The target was a hemerythrin-like domain-containing protein from Alphaproteobacteria: MFGRLVADHDEHRALLAMVEETSGDSPDRRALFDAMVAEMHAHAAAEDQALWSVVLRNPDTTHDARHAVAEHKQIDDLIEELQEADMASPGWLAQFAKLKDKYLHHIREEEQEQFVAAEEHLSDADIKHLLSVFERRKKAEKADA

The starting design was an 80-residue minibinder: SEETPDEEAAEVKLYEFLADVLRVQGKFVKDNKDLIAKHPELDKKAFAIQEEIVDEFEADPDAWDKLLKKLSNKLKAIIQ

Backbone model:
């Protein structure tokens, strides 16, 4: 499971970089941003269901789950602001950089601290089962996008 | 298989409910960050309330919205 989450985060890093390199309200910017948002939302929904919902129910890790989901909410708010803004505006990329910085900080914290702590409280059998939960939910979210 | 279709559907429904529980708990922590830092026992109380609500959901999944409202109200009560 955790290797799959990190592989998704590598894709998110690449998508963030590609959107940042676009110019104006171009077809490329719209397409890349929409693809990035769909991928991030599907990943977050699947991660919440497969990882944070289980971590939440453990008294030793419940705080990490609440923190991670609070950060997902902040990221969603930043995405919504960018969706409502004019992509052609001179300030759109500056606003996008705020999302990028928040998102990169969030996934770094997950990879370096929270995934490590969660793995210490999950069996190999749990990790294998939760990977199937993640894949099922992400597939369902992508089908709805 | 390890699960029947009915068991798999119930598991999916529980994980979806837990996602809503996560949102309520995340908001509670965000709104009360300083108070929780001063009173770490509030985390244990919030966890106990959460587990009661999840047990009630498993017994009556149709009470979804009522149980989320009950969770939010009980969390607010522990900081008053």
């Amino acid at each position: 499971m955790f290797g799959r989450l990190v592989a998704d985060h590598d894709e998110h890093r690449a998508l963030l970089a590609m959107v940042e390199e676009t110019s104006g309200d171009s077809p490329d910017r719209r397409a890349l941003f929409d693809a990035m948002v769909a991928e991030m939302h599907a990943h977050a929904a699947a991660e919440d269901q497969a990882l944070w919902s289980v971590v939440l129910r453990n008294p030793d890790t419940t705080h990490d789950a609440r923190h991670a989901v609070a950060e997902h909410k902040q990221i969603d708010d930043l995405i919504e602001e960018l969706q409502e803004a004019d992509m052609a505006s001179p300030g759109w990329l500056a606003q996008f950089a705020k999302l990028k910085d928040k998102y990169l900080h969030h996934i770094r914290e997950e990879e370096q601290e929270q995934f490590v702590a969660a793995e210490e409280h999950l069996s190999d059998a749990d990790i294998k089962h939760l990977l199937s939960v993640f894949e099922r939910r992400k597939k369902a979210e992508k089908a709805d996008a | 298989s390890e699960e029947t279709p009915d068991e798999e559907a119930a598991e999916v429904k529980l994980y979806e409910f837990l996602a809503d529980v996560l949102r309520v708990q995340g908001k509670f922590v965000k709104d009360n960050k300083d108070l929780i830092a001063k009173h770490p026992e509030l985390d244990k109380k919030a966890f106990a309330i959460q587990e009661e609500i999840v047990d009630e959901f498993e017994a009556d999944p149709d009470a979804w919205d009522k149980l989320l409202k009950k969770l939010s109200n009980k969390l607010k009560a522990i900081i008053q």

The site on the target was mostly helical. Hydrophobic Trp52, Leu56, Ala65 and Val69 lay among polar and charged residues, including Asp48, Gln49, Ser53, Arg57, Arg66, Arg136 and Arg137, with Asn58 and Pro59 in a loop. The binder faced this surface with its first two helices.

Every structure and outcome here was computed, and none was measured. Each mutant was built on, and compared with, the best design so far, called the incumbent.

## Mutant 1: Glu16Lys

Glu16Lys reversed a charge on binder helix 1, where the glutamate had only grazed target Gln49 and Arg137. In this variant, the predicted interaction was preserved, and the starting design remained the incumbent. The lysine found no steady partner, while binder Tyr15 lost contact with target Val133, and binder Leu22 with target Asp48. Neither contact seemed essential.

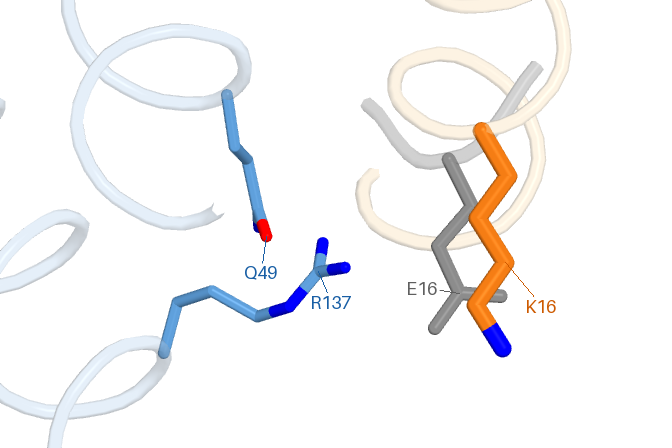
Glu16Lys beside target Gln49 and Arg137, with the old side chain gray, the new one orange and target residues blue. Throughout, dashed lines are the polar contacts of just the one model drawn; the text follows the consensus of the predictions, so the two can differ.

## Mutant 2: Asp43Asn+Phe47Asn

Both mutations fell on helix 2, where Asp43 had formed a salt bridge with target Arg66 and Phe47 had rested against target Arg57, Asn58, Pro59 and Thr62. The mutant underperformed the incumbent in prediction and was dropped. It could not be placed reliably on the target. Losing the charge, the aromatic ring or both could have been responsible.

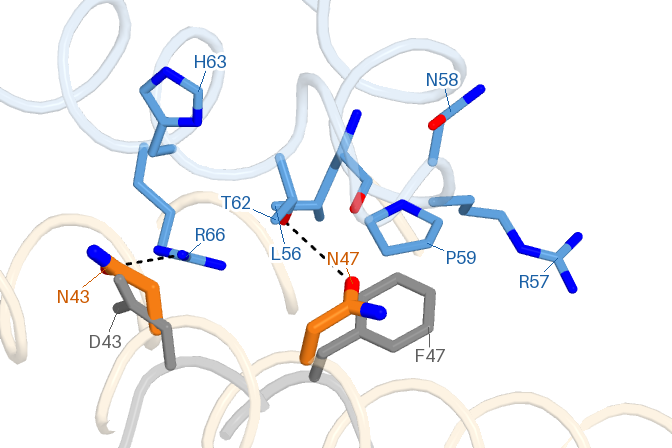
Asp43Asn+Phe47Asn near target Arg57, Asn58, Pro59, Thr62 and Arg66.

## Mutant 3: Glu3Ser+Glu11Leu

Binder Glu3, in a loop, had brushed target His129, while Glu11 on helix 1 had packed against that histidine and hydrogen-bonded to it. Once Glu3Ser+Glu11Leu was in the sequence, expected affinity was essentially unchanged, so the incumbent stayed. Ser3 made no lasting contact, but Leu11 kept the packing and binder Tyr15 gained a hydrogen bond to the histidine, perhaps compensating.

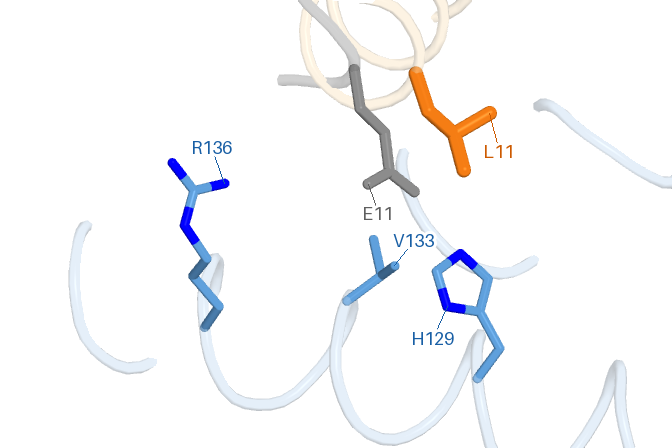
Glu11Leu with target His129, Val133 and Arg136.

## Mutant 4: Glu11Thr

Glu11Thr shortened the same helix 1 partner of target His129. The variant was predicted to bind about equally well and was not kept. Threonine scarcely reached the histidine, suggesting that neither the hydrogen bond nor the packing there had contributed much.

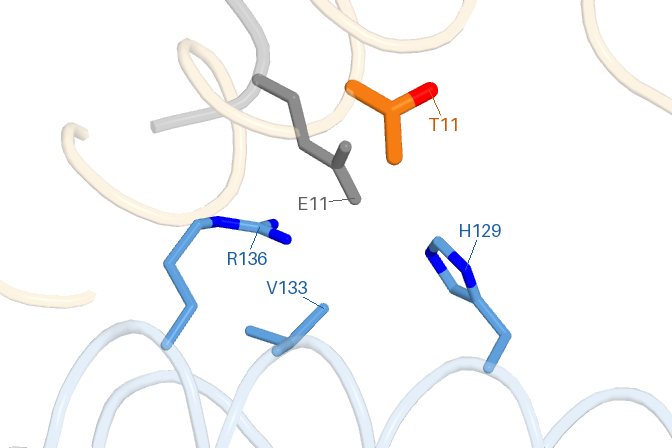
Glu11Thr with target His129, Val133 and Arg136.

## Mutant 5: Asp43Thr

Asp43Thr removed the helix 2 carboxylate that had paired with target Arg66. Incorporating it did not appreciably alter computed affinity, and the incumbent stood. Threonine only skimmed target His63 and Arg66. The salt bridge therefore looked dispensable, which pointed to Phe47Asn as the likelier liability in mutant 2.

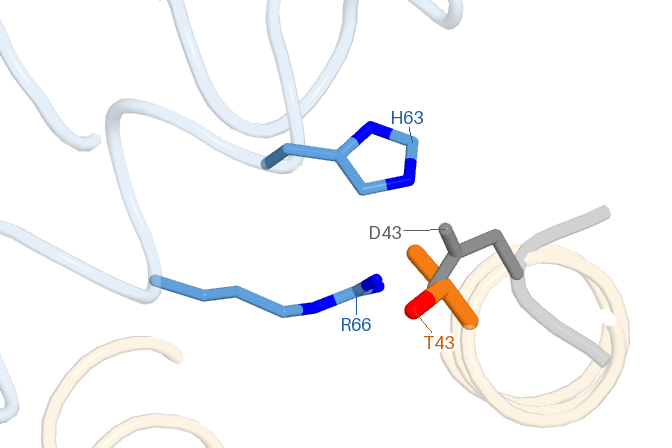
Asp43Thr beside target His63 and Arg66.

## Mutant 6: Glu51Arg

Glu51Arg reversed the charge of a helix 2 residue that had formed a salt bridge with target Arg57. The modelled interaction was weakened, and the mutation was discarded. No dependable pose emerged, but repulsion between the two arginines was a plausible cause.

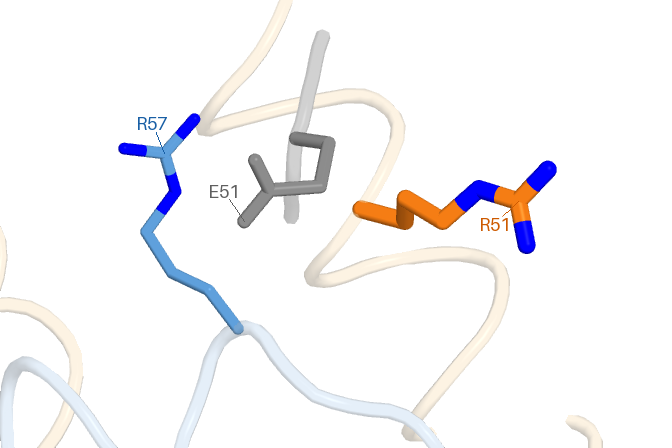
Glu51Arg opposite target Arg57.

## Mutant 7: Phe47Glu

Phe47Glu put an acid in place of the helix 2 ring that had covered target Arg57, Asn58, Pro59 and Thr62. The mutant was predicted to underperform the incumbent and was set aside. Of those partners, glutamate retained only Thr62, although binder Lys30 now met target Ala70. The target loop probably suited a broad nonpolar face better than a charge, even with an arginine nearby.

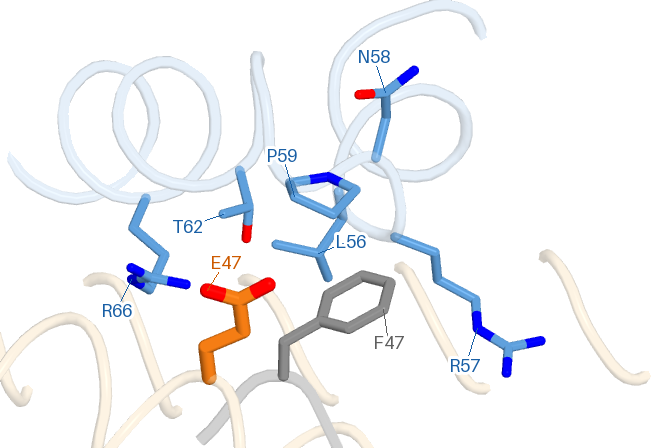
Phe47Glu among target Arg57, Asn58, Pro59 and Thr62.

## Mutant 8: Tyr15Thr+Leu22Lys

On helix 1, Tyr15 had leaned on target Gln49 and Val133, while Leu22 had nestled among target Asp48, Trp52, Ser53, Leu56, Ala65 and Val69. With Tyr15Thr+Leu22Lys in the sequence, predicted affinity was far lower, and the pair was rejected. The binding geometry became uncertain. Burying lysine's charge in a largely hydrophobic patch was probably costly, though the two mutations were not tested separately.

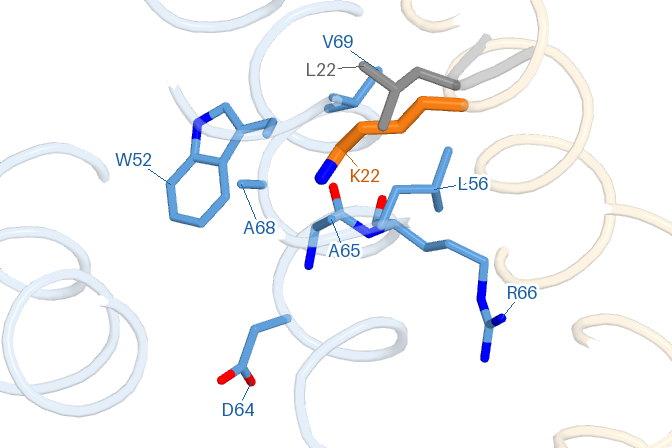
Leu22Lys laid onto the incumbent's pose, among target Trp52, Leu56, Ala65 and Val69.

## Mutant 9: Glu51Gln

Glu51Gln neutralized the helix 2 partner of target Arg57 while roughly keeping its shape. The variant was predicted to bind worse and was dropped. Its position on the target was unresolved. Glutamine presumably gave up the charge pairing without offering anything useful in exchange.

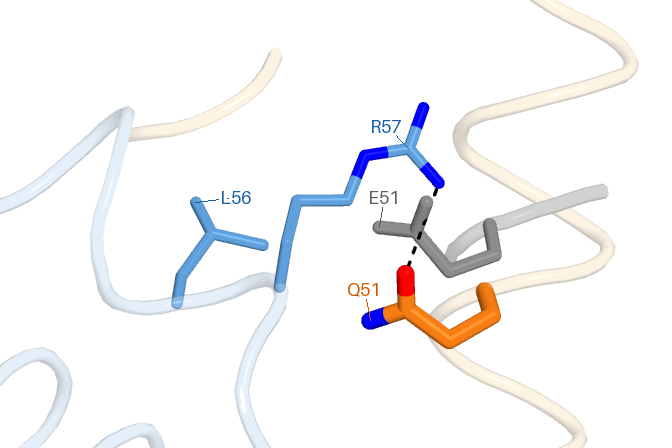
Glu51Gln near target Leu56 and Arg57.

## Mutant 10: Leu14Val

Leu14Val trimmed a helix 1 side chain that had made only glancing contact with target Arg57. Incorporating it left expected affinity about the same, and the incumbent remained. Valine had no consistent target contact, as might be expected of a position on the fringe of the interface.

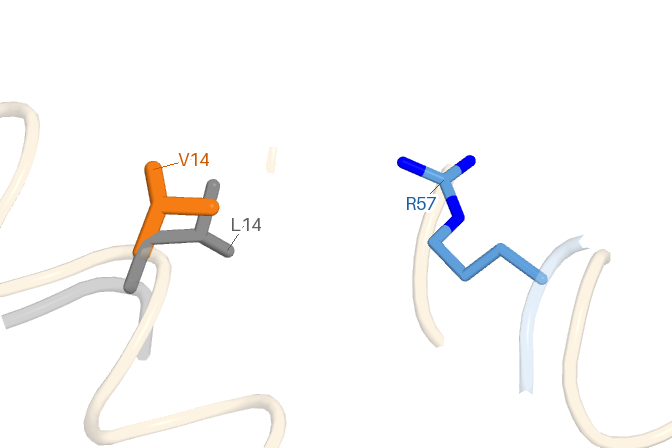
Leu14Val near target Arg57.

## Mutant 11: Phe47Lys

Phe47Lys placed a positive charge where the helix 2 ring had lain against target Arg57, Asn58, Pro59 and Thr62. In this variant, the computed interaction was greatly weakened, so phenylalanine stayed. No trustworthy pose was obtained. Lysine likely sacrificed the ring's packing and also repelled nearby target arginines, which would explain a heavier penalty than glutamate's.

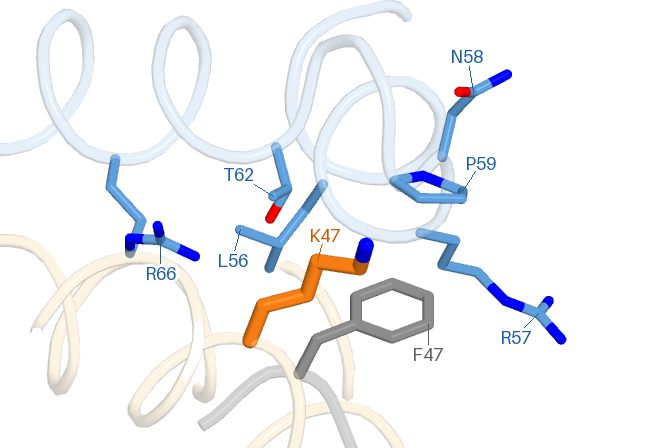
Phe47Lys among target Arg57, Pro59, Thr62 and Arg66.

## Mutant 12: Leu22Tyr+Gly26Trp

These mutations enlarged two helix 1 residues. Leu22 had occupied the patch around target Trp52 and Leu56, and Gly26 had just reached target Arg66 and Ala70. The mutant fell short of the incumbent in prediction and was discarded. Its contacts could not be assigned with confidence. Two large rings a helical turn apart may have crowded the interface, though either alone might have done so.

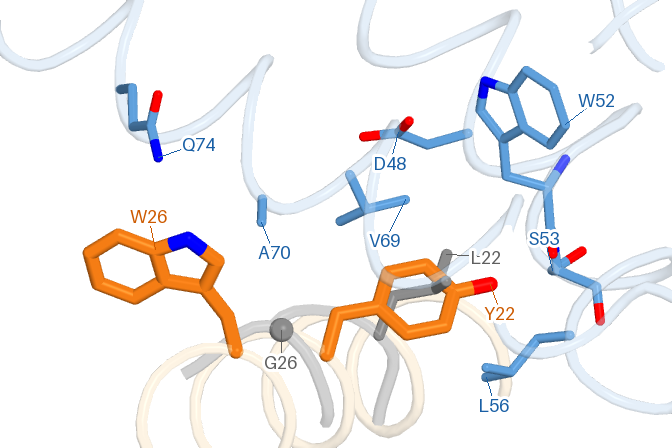
Leu22Tyr+Gly26Trp facing target Trp52, Leu56, Val69 and Ala70.

## Mutant 13: Ala19Val

Ala19Val added a little bulk to helix 1, where alanine had made no steady target contact. Once it was in the sequence, predicted affinity was far higher, and this mutant became the incumbent. Valine packed against target Asp48 and Gln49, and binder Val21 gained contact with target Leu56. The branched side chain probably filled space that alanine had left empty, so an idle position could join the interface.

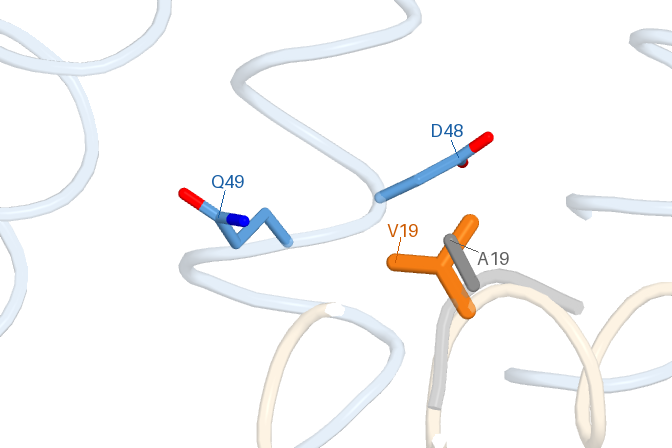
Ala19Val beside target Asp48 and Gln49.

## Mutant 14: Leu22Phe+Gln50Glu

In the new incumbent, Leu22 had contacted target Asp48, Trp52, Leu56, Ala65 and Val69. Gln50, on helix 2, had touched target Leu56 and hydrogen-bonded to its backbone. The Leu22Phe+Gln50Glu variant was predicted to bind far worse and was rejected. It lacked a reliable pose. Phenylalanine may have been too bulky, and charged glutamate could not donate a hydrogen bond as glutamine could, but their effects were not separable.

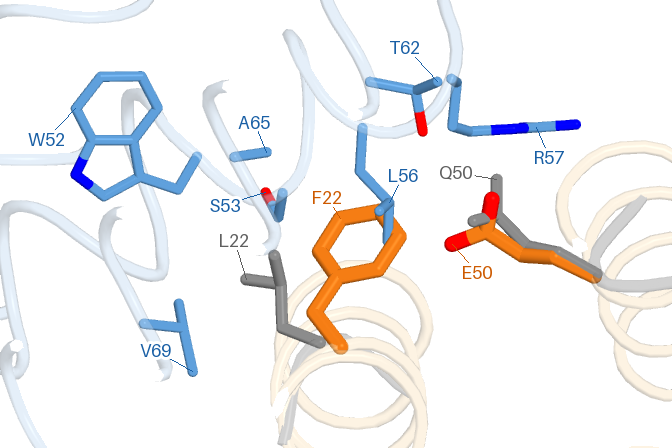
Leu22Phe+Gln50Glu laid onto the incumbent's pose, near target Trp52, Leu56, Thr62 and Val69.

## Mutant 15: Leu18Phe+Glu51Leu

Leu18 on helix 1 had rested on target Ser53 and Arg57, and Glu51 on helix 2 had paired with that same arginine. Incorporating Leu18Phe+Glu51Leu greatly boosted modelled affinity, and both mutations joined Ala19Val in the incumbent.

Phe18 lay against target Ser53 and Leu56, while Leu51 packed against target Arg57. Binder Glu16 gained a salt bridge to target Arg137, binder Tyr15 traded target Val133 for Ser53, and binder Leu22 traded target Asp48 for Arg66. Binder Val19 lost target Gln49.

Unlike arginine or glutamine, leucine may have replaced the salt bridge at position 51 with useful nonpolar contact. Alternatively, the new ring at position 18 may have outweighed a loss there, since neither mutation was tried alone.

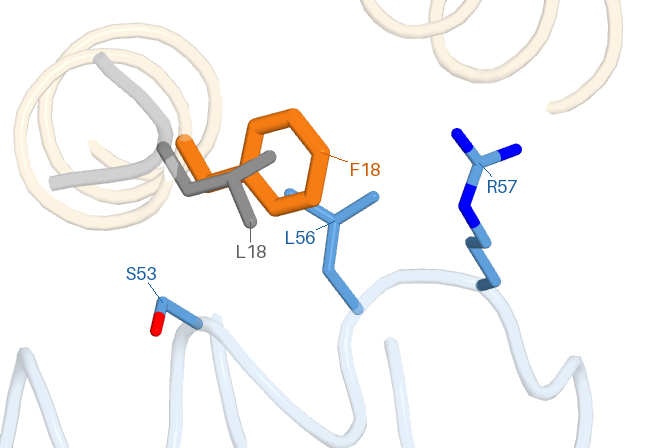
Leu18Phe with target Ser53, Leu56 and Arg57.

## Mutant 16: Tyr15Glu

Tyr15Glu replaced a helix 1 ring that by then lay against target Gln49, Ser53 and Val54. The mutant was computed to underperform the incumbent and was not kept. Glutamate only brushed target His129, and the pose shifted. The binder gained packing on target Asp48, Gln49 and Arg57, but lost Glu11's hydrogen bond, Glu16's salt bridge and Phe18's contact with target Ser53. A carboxylate was perhaps poorly accommodated where the ring had sat.

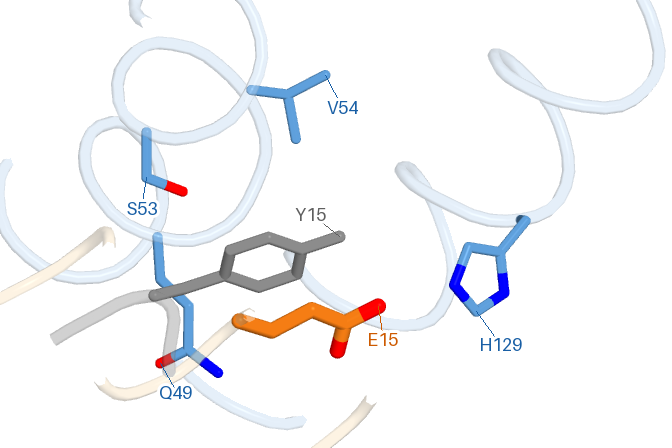
Tyr15Glu with target Gln49, Ser53, Val54 and His129.

## Mutant 17: Tyr15Ala

Tyr15Ala cut the same side chain, which had touched target Gln49, Ser53 and Val54, down to a methyl group. The mutant outperformed the incumbent in prediction and replaced it. Alanine still met target Gln49, while binder Val12 gained contact with target Arg137, and binder Phe47 with target Asn58. The binder lost Glu11's hydrogen bond and Val21's contact with target Leu56. A small, neutral residue may have let the helix settle better, though the contacts alone did not explain the gain.

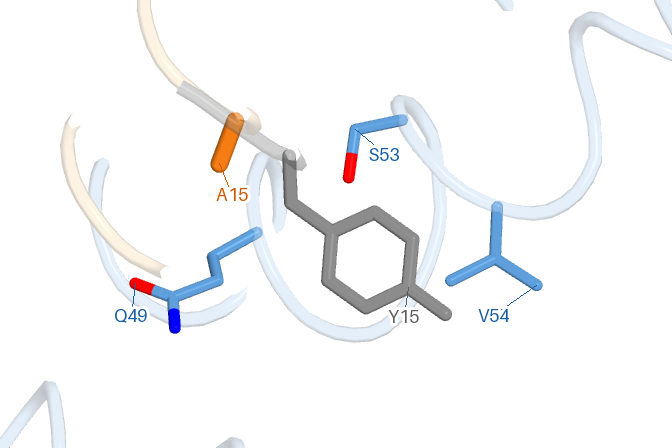
Tyr15Ala with target Gln49, Ser53 and Val54.

## The final design and the target's preferences

The best design carried Tyr15Ala+Leu18Phe+Ala19Val+Glu51Leu and was predicted to bind far better than the start, with a confidently modelled interface.

Its sequence was: SEETPDEEAAEVKLAEFFVDVLRVQGKFVKDNKDLIAKHPELDKKAFAIQLEIVDEFEADPDAWDKLLKKLSNKLKAIIQ

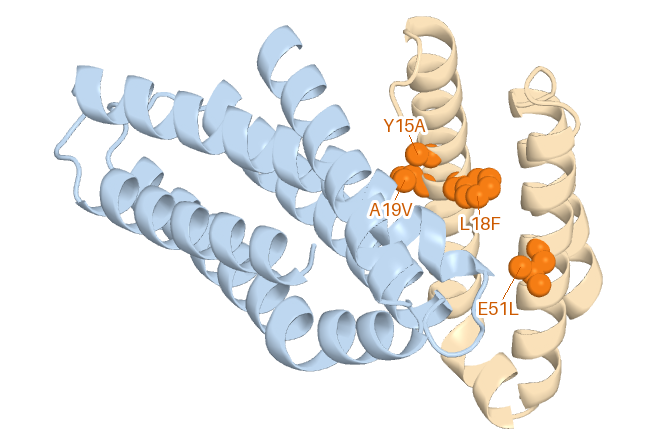
The final complex, with the target pale blue, the binder pale orange and side chains that differ from the start as orange spheres.

The predictions favored a nonpolar face on binder helix 1, with each side chain sized to its place. That meant alanine at 15, valine at 19 against target Asp48, and leucine at 22 among target Trp52, Leu56, Ala65 and Val69. On helix 2, they favored aromatic Phe47 over the target loop. Binder Phe18 and Leu51, against target Leu56 and Arg57 respectively, were favored as a pair.

Polar contacts surrounded this core. In the final model, binder Gln50 hydrogen-bonded to target Thr62, Arg66 and the Leu56 backbone. Acidic residues met the target's arginines, with binder Asp55 and Glu58 pairing with Arg57. Binder positions 3, 11, 14, 16 and 43 tolerated the substitutions tried in the starting design.

The predictions disfavored either charge at binder position 47, glutamate at 15, and arginine or glutamine at 51. They also disfavored every mutant with lysine or an aromatic residue at 22, although each of those carried a second mutation.